Designing a nanobody against a SHOCT domain-containing protein

How can a binder cover greasy side chains without stranding the charged groups beside them? This is the problem posed by a largely helical site on a SHOCT domain-containing protein from Alphaproteobacteria, where leucine, valine and alanine lie among arginines and acidic residues. Burying nonpolar surface is generally favorable, but a polar group that loses its water needs another partner.

Target sequence: MSRLTTAERDALPDSAFALPGRRYPIPDETHARDALARASEMLHRGDLTQEEYDTIVRRARAVLGED

Starting nanobody (VHH): QVQLQESGGGLVQAGDSLRLSCTTSGSGFSIEEIGWFRQAPGEEREFGASIFSPYIKIYADSVKGRFTISRDNAKNTVYLQMNSLKAEDTAVYYCAAHVRRRGSDSTPTMYWGQGTQVTVSS

Computed backbone of the complex, before any changes:
């Protein structure tokens, strides 16, 4: 149930995404955890910049209630 | 500056358990993420599991339910408990950490250990 349908994704405000362009949805704790795993993997693969990774981590941690 | 040293790899049988350890050393840094990647022969290095400080634990789907990551801050050590091992878990396991220098505007840096071999025979 952590996957978003197209309709559910479209209903989210821009603030529910960790990166510009509505990338890396973080509307709740489950998605925030998924975003962290994906960010770590994509950084290693070279498909994410260090700055993008840092932004995703910071914002996902805020959803999870940790600093 | 920051060093990561893995231990605990070896040859085991399918169905066995094995615990990997990663000890960090250095000072003046905070660890934002620390965990494990693995690389099977002829494959790309893939994410296994990590801890985003202080206690957020993240697992790749391929290991969920079989592997458990944990951290002992008093020992500066992160553990990967690997249960129900399969032949496809055979790989070099690398400890990796994303580290930020305290009191600095430096860009955070990813550090890697040298790797420890895990071989699971059927």

All structures and binding effects here are computed, not observed. Residues are numbered sequentially along each chain, not by an antibody scheme. Mutations are always in the binder, and each variant is built on and compared with the reference, the best design so far.

1. True or false: mutating Pro54 to Tyr would outperform the reference in binding the target. Prediction: false, the two would roughly tie. In CDR2, Pro54 only grazes target Arg61 and Glu66, and tyrosine finds no lasting partner. Nearby, binder Phe52 takes over a backbone hydrogen bond to Arg61 from Ser53, which now bonds to Glu66. The ring appears to add little, and Pro54 stays.

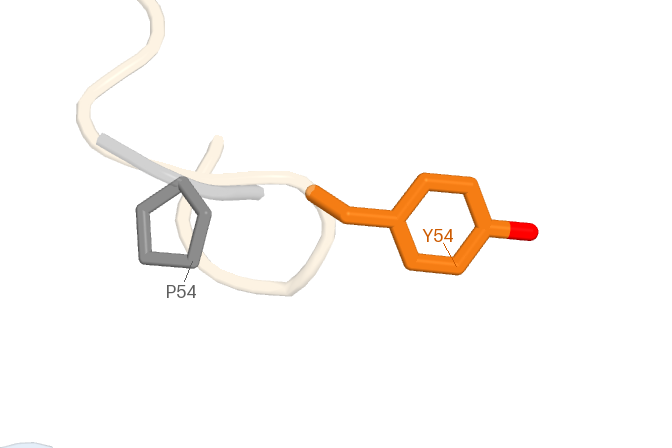
Pro54 to Tyr, with the old binder overlaid on the new pose and no target residue near enough to draw; close-ups show old side chains in gray, new ones in orange and target residues in blue. These views use one predicted model apiece and draw its polar contacts as dashes; some don't hold up in repeat predictions, and the text doesn't count them.

2. Does Thr107 to Gln give the target a stronger partner? Prediction: yes, a stronger one. In CDR3, Thr107 rests against target Gln50, whereas the longer glutamine holds no steady contact. Binder Pro108 also loses its backbone hydrogen bond to Gln50. These losses do not explain the gain. Gln107 joins the reference.

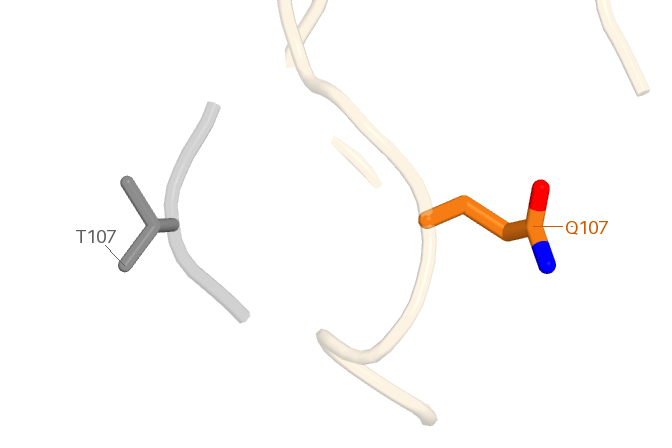
Thr107 to Gln, with the old binder overlaid on the new pose and no target residue within drawing range.

3. Up, down or flat: how does His98 to Asn affect binding? Prediction: up. This CDR3 histidine lies against target Leu43, Gln50 and Tyr53 and hydrogen-bonds to Gln50. Asparagine keeps the bond and the contacts with Leu43 and Tyr53, though it no longer presses on Gln50. Elsewhere, binder Ile56 leaves target Glu66, and binder Asp61 loses a bond to the backbone of target Met1. The small amide may do the same polar job with less crowding. Asn98 is kept.

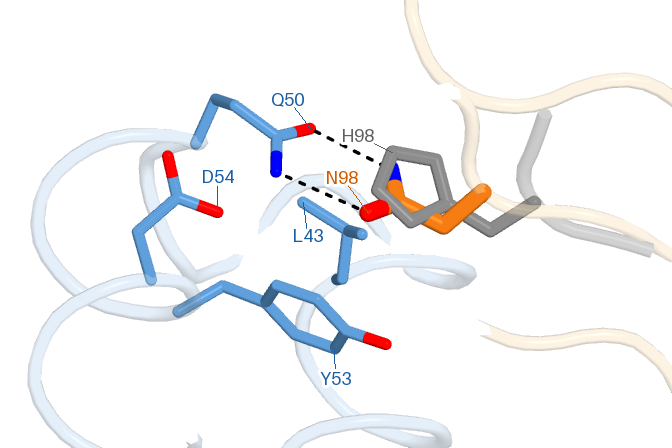
His98 to Asn, with target Leu43, Gln50, Tyr53 and Asp54.

4. How does the thermodynamic favorability of binding respond to Ser50 to Asn, Phe52 to Leu, Asn98 to Thr and Thr109 to Gly together? Prediction: it falls sharply. No reliable bound arrangement emerges, so only the old contacts can be read. In CDR2, Ser50 brushes target Ser40, and Phe52 covers Leu36, Tyr53 and Val57. In CDR3, Asn98 and Thr109 both hydrogen-bond to target Gln50. Losing an aromatic ring while disturbing these bonds could be costly, but no single mutation can be blamed. The reference stands.

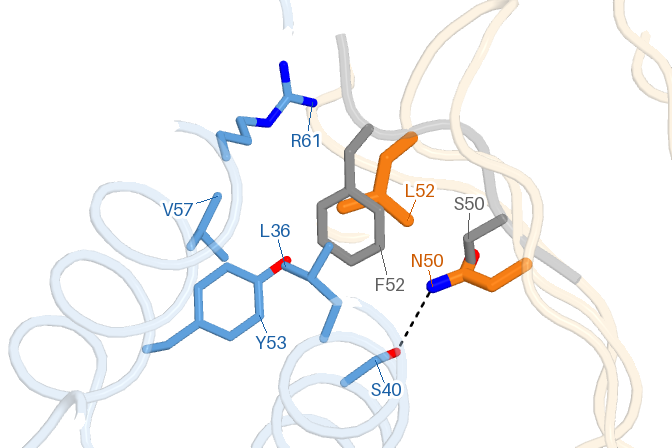
Phe52 to Leu and Ser50 to Asn, with target Leu36, Ser40, Tyr53, Val57 and Arg61.

5. True or false: the Pro108 to Ser variant would outperform the reference. Prediction: false, it would underperform. In the reference this CDR3 proline has no stable contact, while serine hydrogen-bonds to target Gln50 and Asp54. Binder Glu32 also gains a salt bridge to target Arg61, but binder Ile56, Asn98 and Thr109 lose contacts with Arg61, Leu43 and Gln50, respectively. The new bonds may not repay those losses and the extra flexibility of a loop without its proline. Pro108 stays.

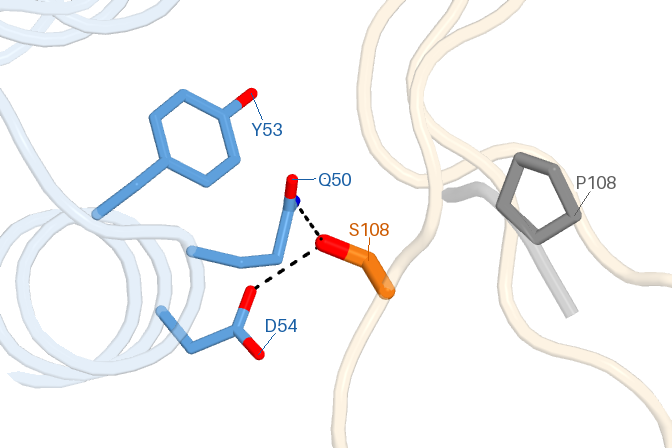
Pro108 to Ser, with the old binder overlaid on the new pose, beside target Gln50, Tyr53 and Asp54.

6. Would Met110 to Arg make a stronger partner for the target? Prediction: no, a weaker one. In CDR3, Met110 lies against target Leu43 and His44. Arginine keeps His44 and hydrogen-bonds to it and to Ser40, while binder Glu44 gains a salt bridge to target Arg45. However, Leu43 loses contact with both this position and binder Asn98, and binder Thr109 lets go of target Gln50. In this setting, the polar gains seem not to cover the losses. The reference is unchanged.

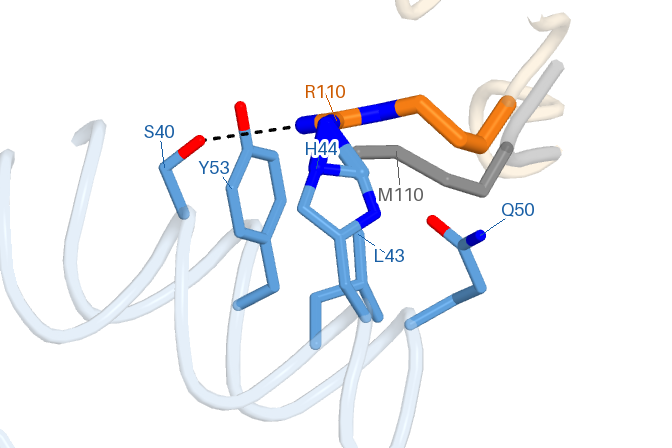
Met110 to Arg, with target Ser40, Leu43, His44, Gln50 and Tyr53.

7. Does Ile56 to Glu move binding up, move it down or leave it flat? Prediction: down. In CDR2, Ile56 sits against target Arg61 and Leu64. Glutamate still reaches Leu64 but trades the Arg61 contact for a salt bridge to target Arg33. An exposed ion pair often earns little, and a carboxylate is probably a poorer neighbor for leucine than a branched hydrocarbon is. Ile56 remains.

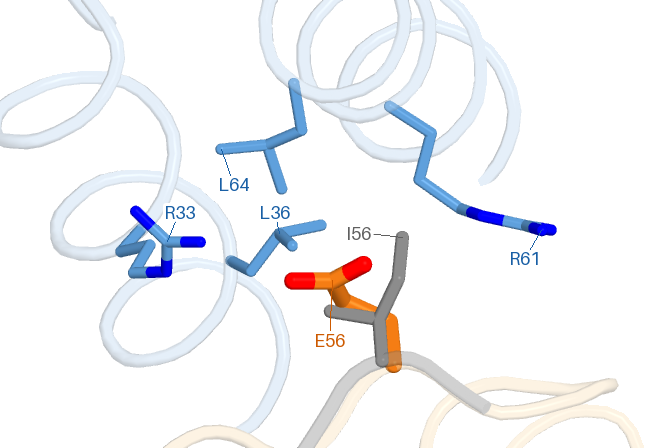
Ile56 to Glu, with target Arg33, Leu36, Arg61 and Leu64.

8. What does Pro54 to Lys do to the favorability of binding? Prediction: it is essentially unaffected. Proline skims target Arg61, and lysine, like tyrosine earlier, settles on nothing. Binder Glu32 gains contact with target Val57 and a salt bridge to Arg61, and binder Ile56 reaches Glu66, while binder Ser53 loses its backbone bond to Arg61. Position 54 looks tolerant, probably because its side chain lies at the edge of the interface. The reference holds.

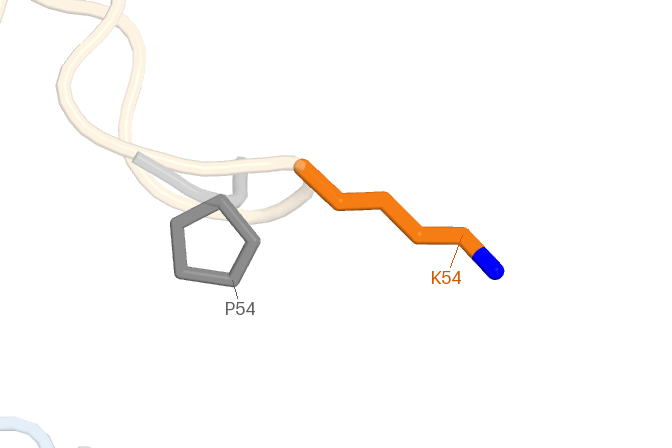
Pro54 to Lys, with the old binder overlaid on the new pose and no target residue close enough to show.

9. True or false: Ile56 to Asp would beat the reference. Prediction: false, it would fall far short. Isoleucine's contacts with target Arg61 and Leu64 give way to a model with no dependable binding position. Aspartate brings glutamate's charge on a shorter arm, so it plausibly offers even less to Leu64 and has less reach toward Arg33. Ile56 is retained.

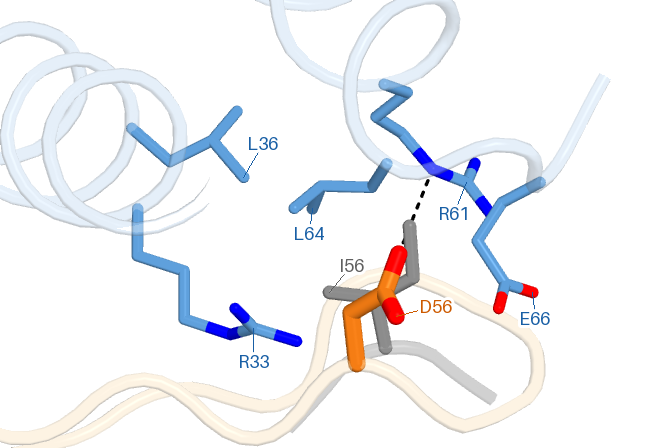
Ile56 to Asp, with target Arg33, Leu36, Arg61, Leu64 and Glu66.

10. Does the target get a stronger partner from Ile58 to Glu? Prediction: no, a much weaker one. This CDR2 isoleucine nestles against target Arg33, Leu36 and Ala37, and with glutamate the binder cannot be placed with confidence. Although an arginine is near, the patch is largely nonpolar, and burying a charge there is the likely penalty. The mutation is dropped.

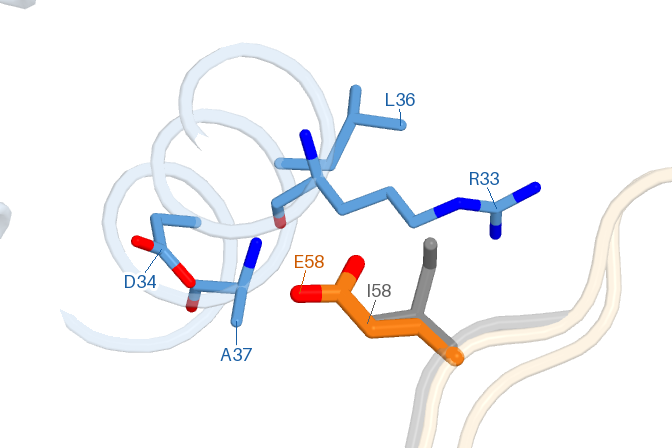
Ile58 to Glu, with the variant overlaid on the earlier design's pose, beside target Arg33, Asp34, Leu36 and Ala37.

11. Up, down or flat: what follows from combining Pro54 to Lys, Tyr55 to Ser, Ile58 to Val and Met110 to Arg? Prediction: up. Lys54 just reaches target Asp67, and neither residue at CDR2 position 55 makes a steady contact. Val58 preserves isoleucine's contacts with target Arg33, Leu36 and Ala37. Arg110 exchanges methionine's contacts with Leu43 and His44 for a hydrogen bond to target Ser40. Binder Arg45 gains a backbone bond to His44, while binder Asn98 loses its hold on Leu43 and Gln50. On their own, Lys54 ties and Arg110 loses, so the gain presumably comes from the other mutations or from the combination. All four enter the reference.

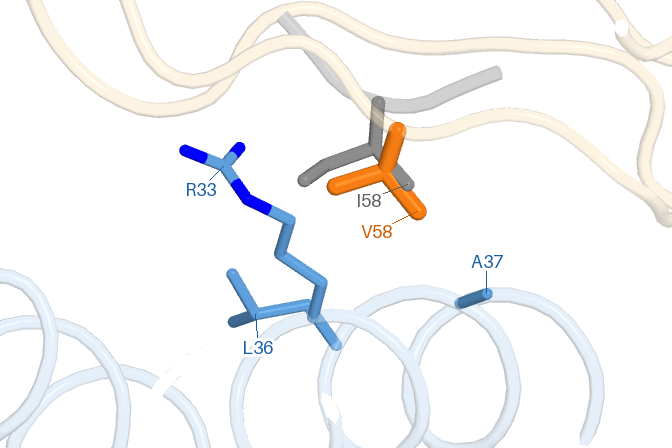
Ile58 to Val, with target Arg33, Leu36 and Ala37.

12. How is the favorability of binding affected by returning Arg110 to Met? Prediction: it goes down. The hydrogen bond to target Ser40 disappears, and methionine does not recover its earlier contacts. Binder Arg45 also loses its backbone bond to His44, and binder Pro108 leaves target Asp54. Read with variant 6, this shows that the preference at position 110 depends on the rest of the binder, perhaps because the CDR2 mutations alter how it sits. Arg110 stays.

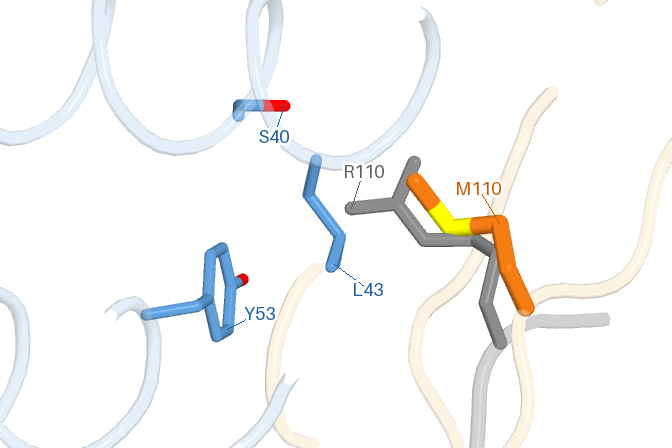
Arg110 to Met, with target Ser40, Leu43 and Tyr53.

13. True or false: the Glu33 to Leu variant would bind better than the reference. Prediction: false, it would do far worse. In CDR1, Glu33 hydrogen-bonds to target Ser40 and Tyr53. Leucine cannot accept these bonds, and the binder adopts a different pose, with Leu33 only glancing off target Leu4 and Glu8. The carboxylate seems to fix the binder's position by pairing with the target's hydroxyls. Glu33 is kept.

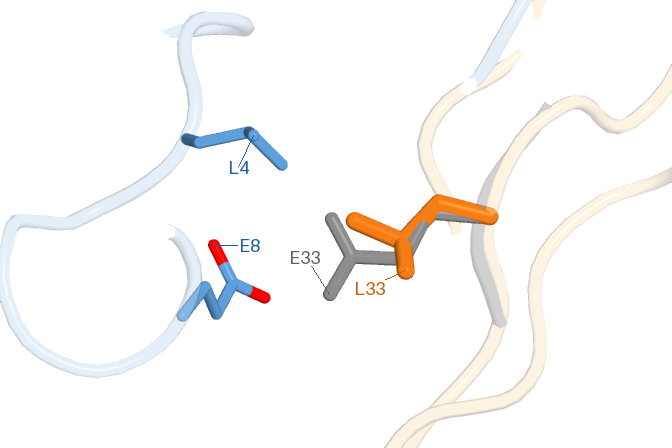
Glu33 to Leu, with the old binder overlaid on the new pose, beside target Leu4 and Glu8.

14. Do Phe52 to Met, Lys57 to Val, Gln107 to Ala and Arg110 to Leu together make a stronger partner? Prediction: no, a far weaker one. Met52 keeps target Leu36 but loses Val57. In CDR2, binder Lys57 has a backbone hydrogen bond to target Arg33, which its valine replacement hardly contacts. Ala107 still meets Gln50, and Leu110 swaps the Ser40 bond for contact with Leu43 and His44. In the framework, binder Phe37 loses Ser40 and binder Arg45 loses His44. The damage cannot be assigned to one mutation, and none is kept.

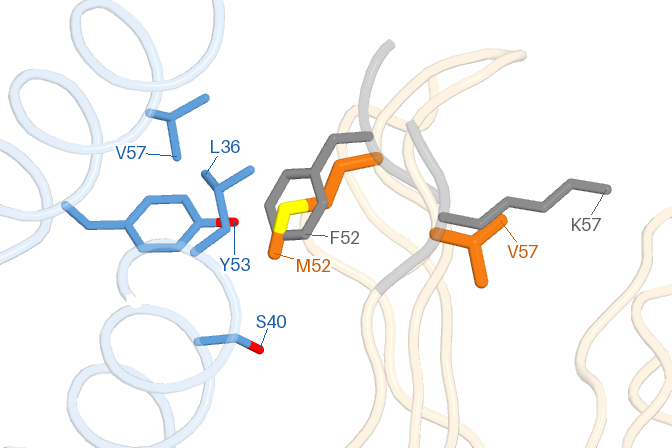
Phe52 to Met and Lys57 to Val, with target Leu36, Ser40, Tyr53 and Val57.

15. Is binding up, down or flat after Ser53 to Thr, Ile56 to Val, Val58 to Ser and Pro108 to Ile? Prediction: down, by a wide margin. No trustworthy complex is found. In the reference, Ser53 hydrogen-bonds to target Arg61, Ile56 and Val58 cover the surface around target Leu64 and Leu36, and Pro108 meets Gln50 and Asp54. Thinning the nonpolar cover while removing the proline is a plausible cause, though the effects cannot be separated. The reference stands.

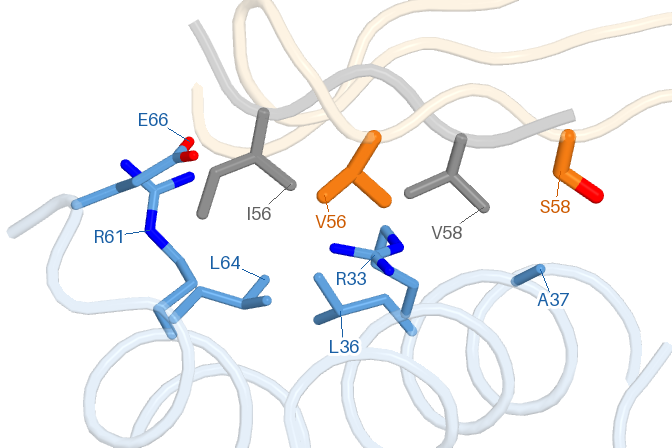
Ile56 to Val and Val58 to Ser, with target Arg33, Leu36, Ala37, Arg61, Leu64 and Glu66.

16. What happens to the favorability of binding with Ser53 to Phe? Prediction: it goes up. This CDR2 serine touches target Arg61 and hydrogen-bonds to it. Phenylalanine gives up the bond but lies against both Arg61 and target Val57, while binder Ser55 gains a hydrogen bond to target Glu66. A broad ring suits valine and the flat end of arginine, so the wider contact probably outweighs the lost bond. Phe53 is carried forward.

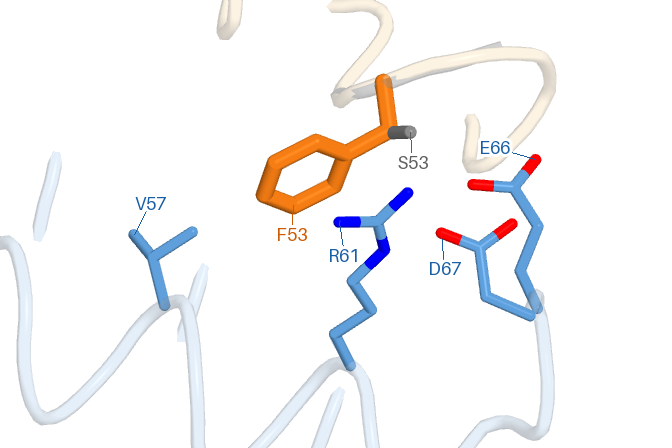
Ser53 to Phe, with target Val57, Arg61, Glu66 and Asp67.

Variant 16 is the best design overall, with a confidently modelled interface and predicted binding far better than the start's. It carries Phe53, Lys54, Ser55, Val58, Asn98, Gln107 and Arg110.

Final sequence: QVQLQESGGGLVQAGDSLRLSCTTSGSGFSIEEIGWFRQAPGEEREFGASIFFKSIKVYADSVKGRFTISRDNAKNTVYLQMNSLKAEDTAVYYCAANVRRRGSDSQPTRYWGQGTQVTVSS

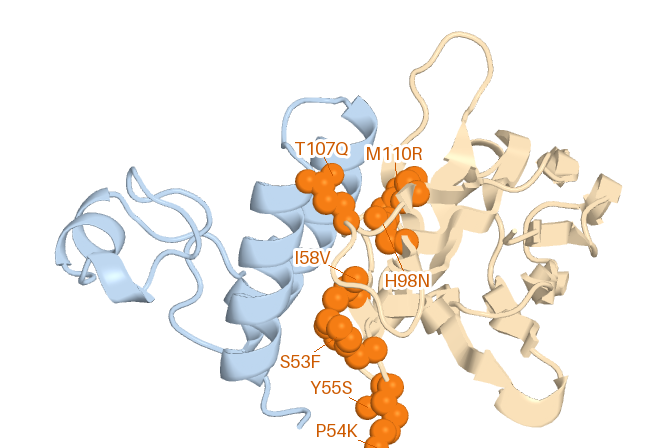
The final complex, with the target in pale blue, the binder in pale orange and side chains that differ from the start as orange spheres.

What does this target want from a binder? The predictions favor nonpolar CDR2 side chains over target Leu36, Ala37, Val57, Leu64 and the adjoining arginines: phenylalanine at binder position 53, isoleucine at 56, and valine or isoleucine at 58. Phe52 covers the same surface, although it is only ever replaced alongside other mutations. Among polar groups, they favor binder Glu33 facing target Ser40 and Tyr53, asparagine at 98 and glutamine at 107, with proline kept at 108. Arginine at 110 is favored only in the company of the CDR2 changes of variant 11, and position 54 accepts quite different side chains.

The final model also rests the binder's framework residues Phe37, Phe47, Arg45 and Trp112 on the target helix from Ala37 to His44. Salt bridges join binder Glu44, Lys64 and Arg100 to target Arg45, Asp34 and Asp54, respectively, though none of these positions is tested by mutation. The predictions argue against acidic residues at binder positions 56 and 58 despite the nearby arginines, against replacing Glu33 with a nonpolar residue, and against giving up Pro108 for extra hydrogen bonds.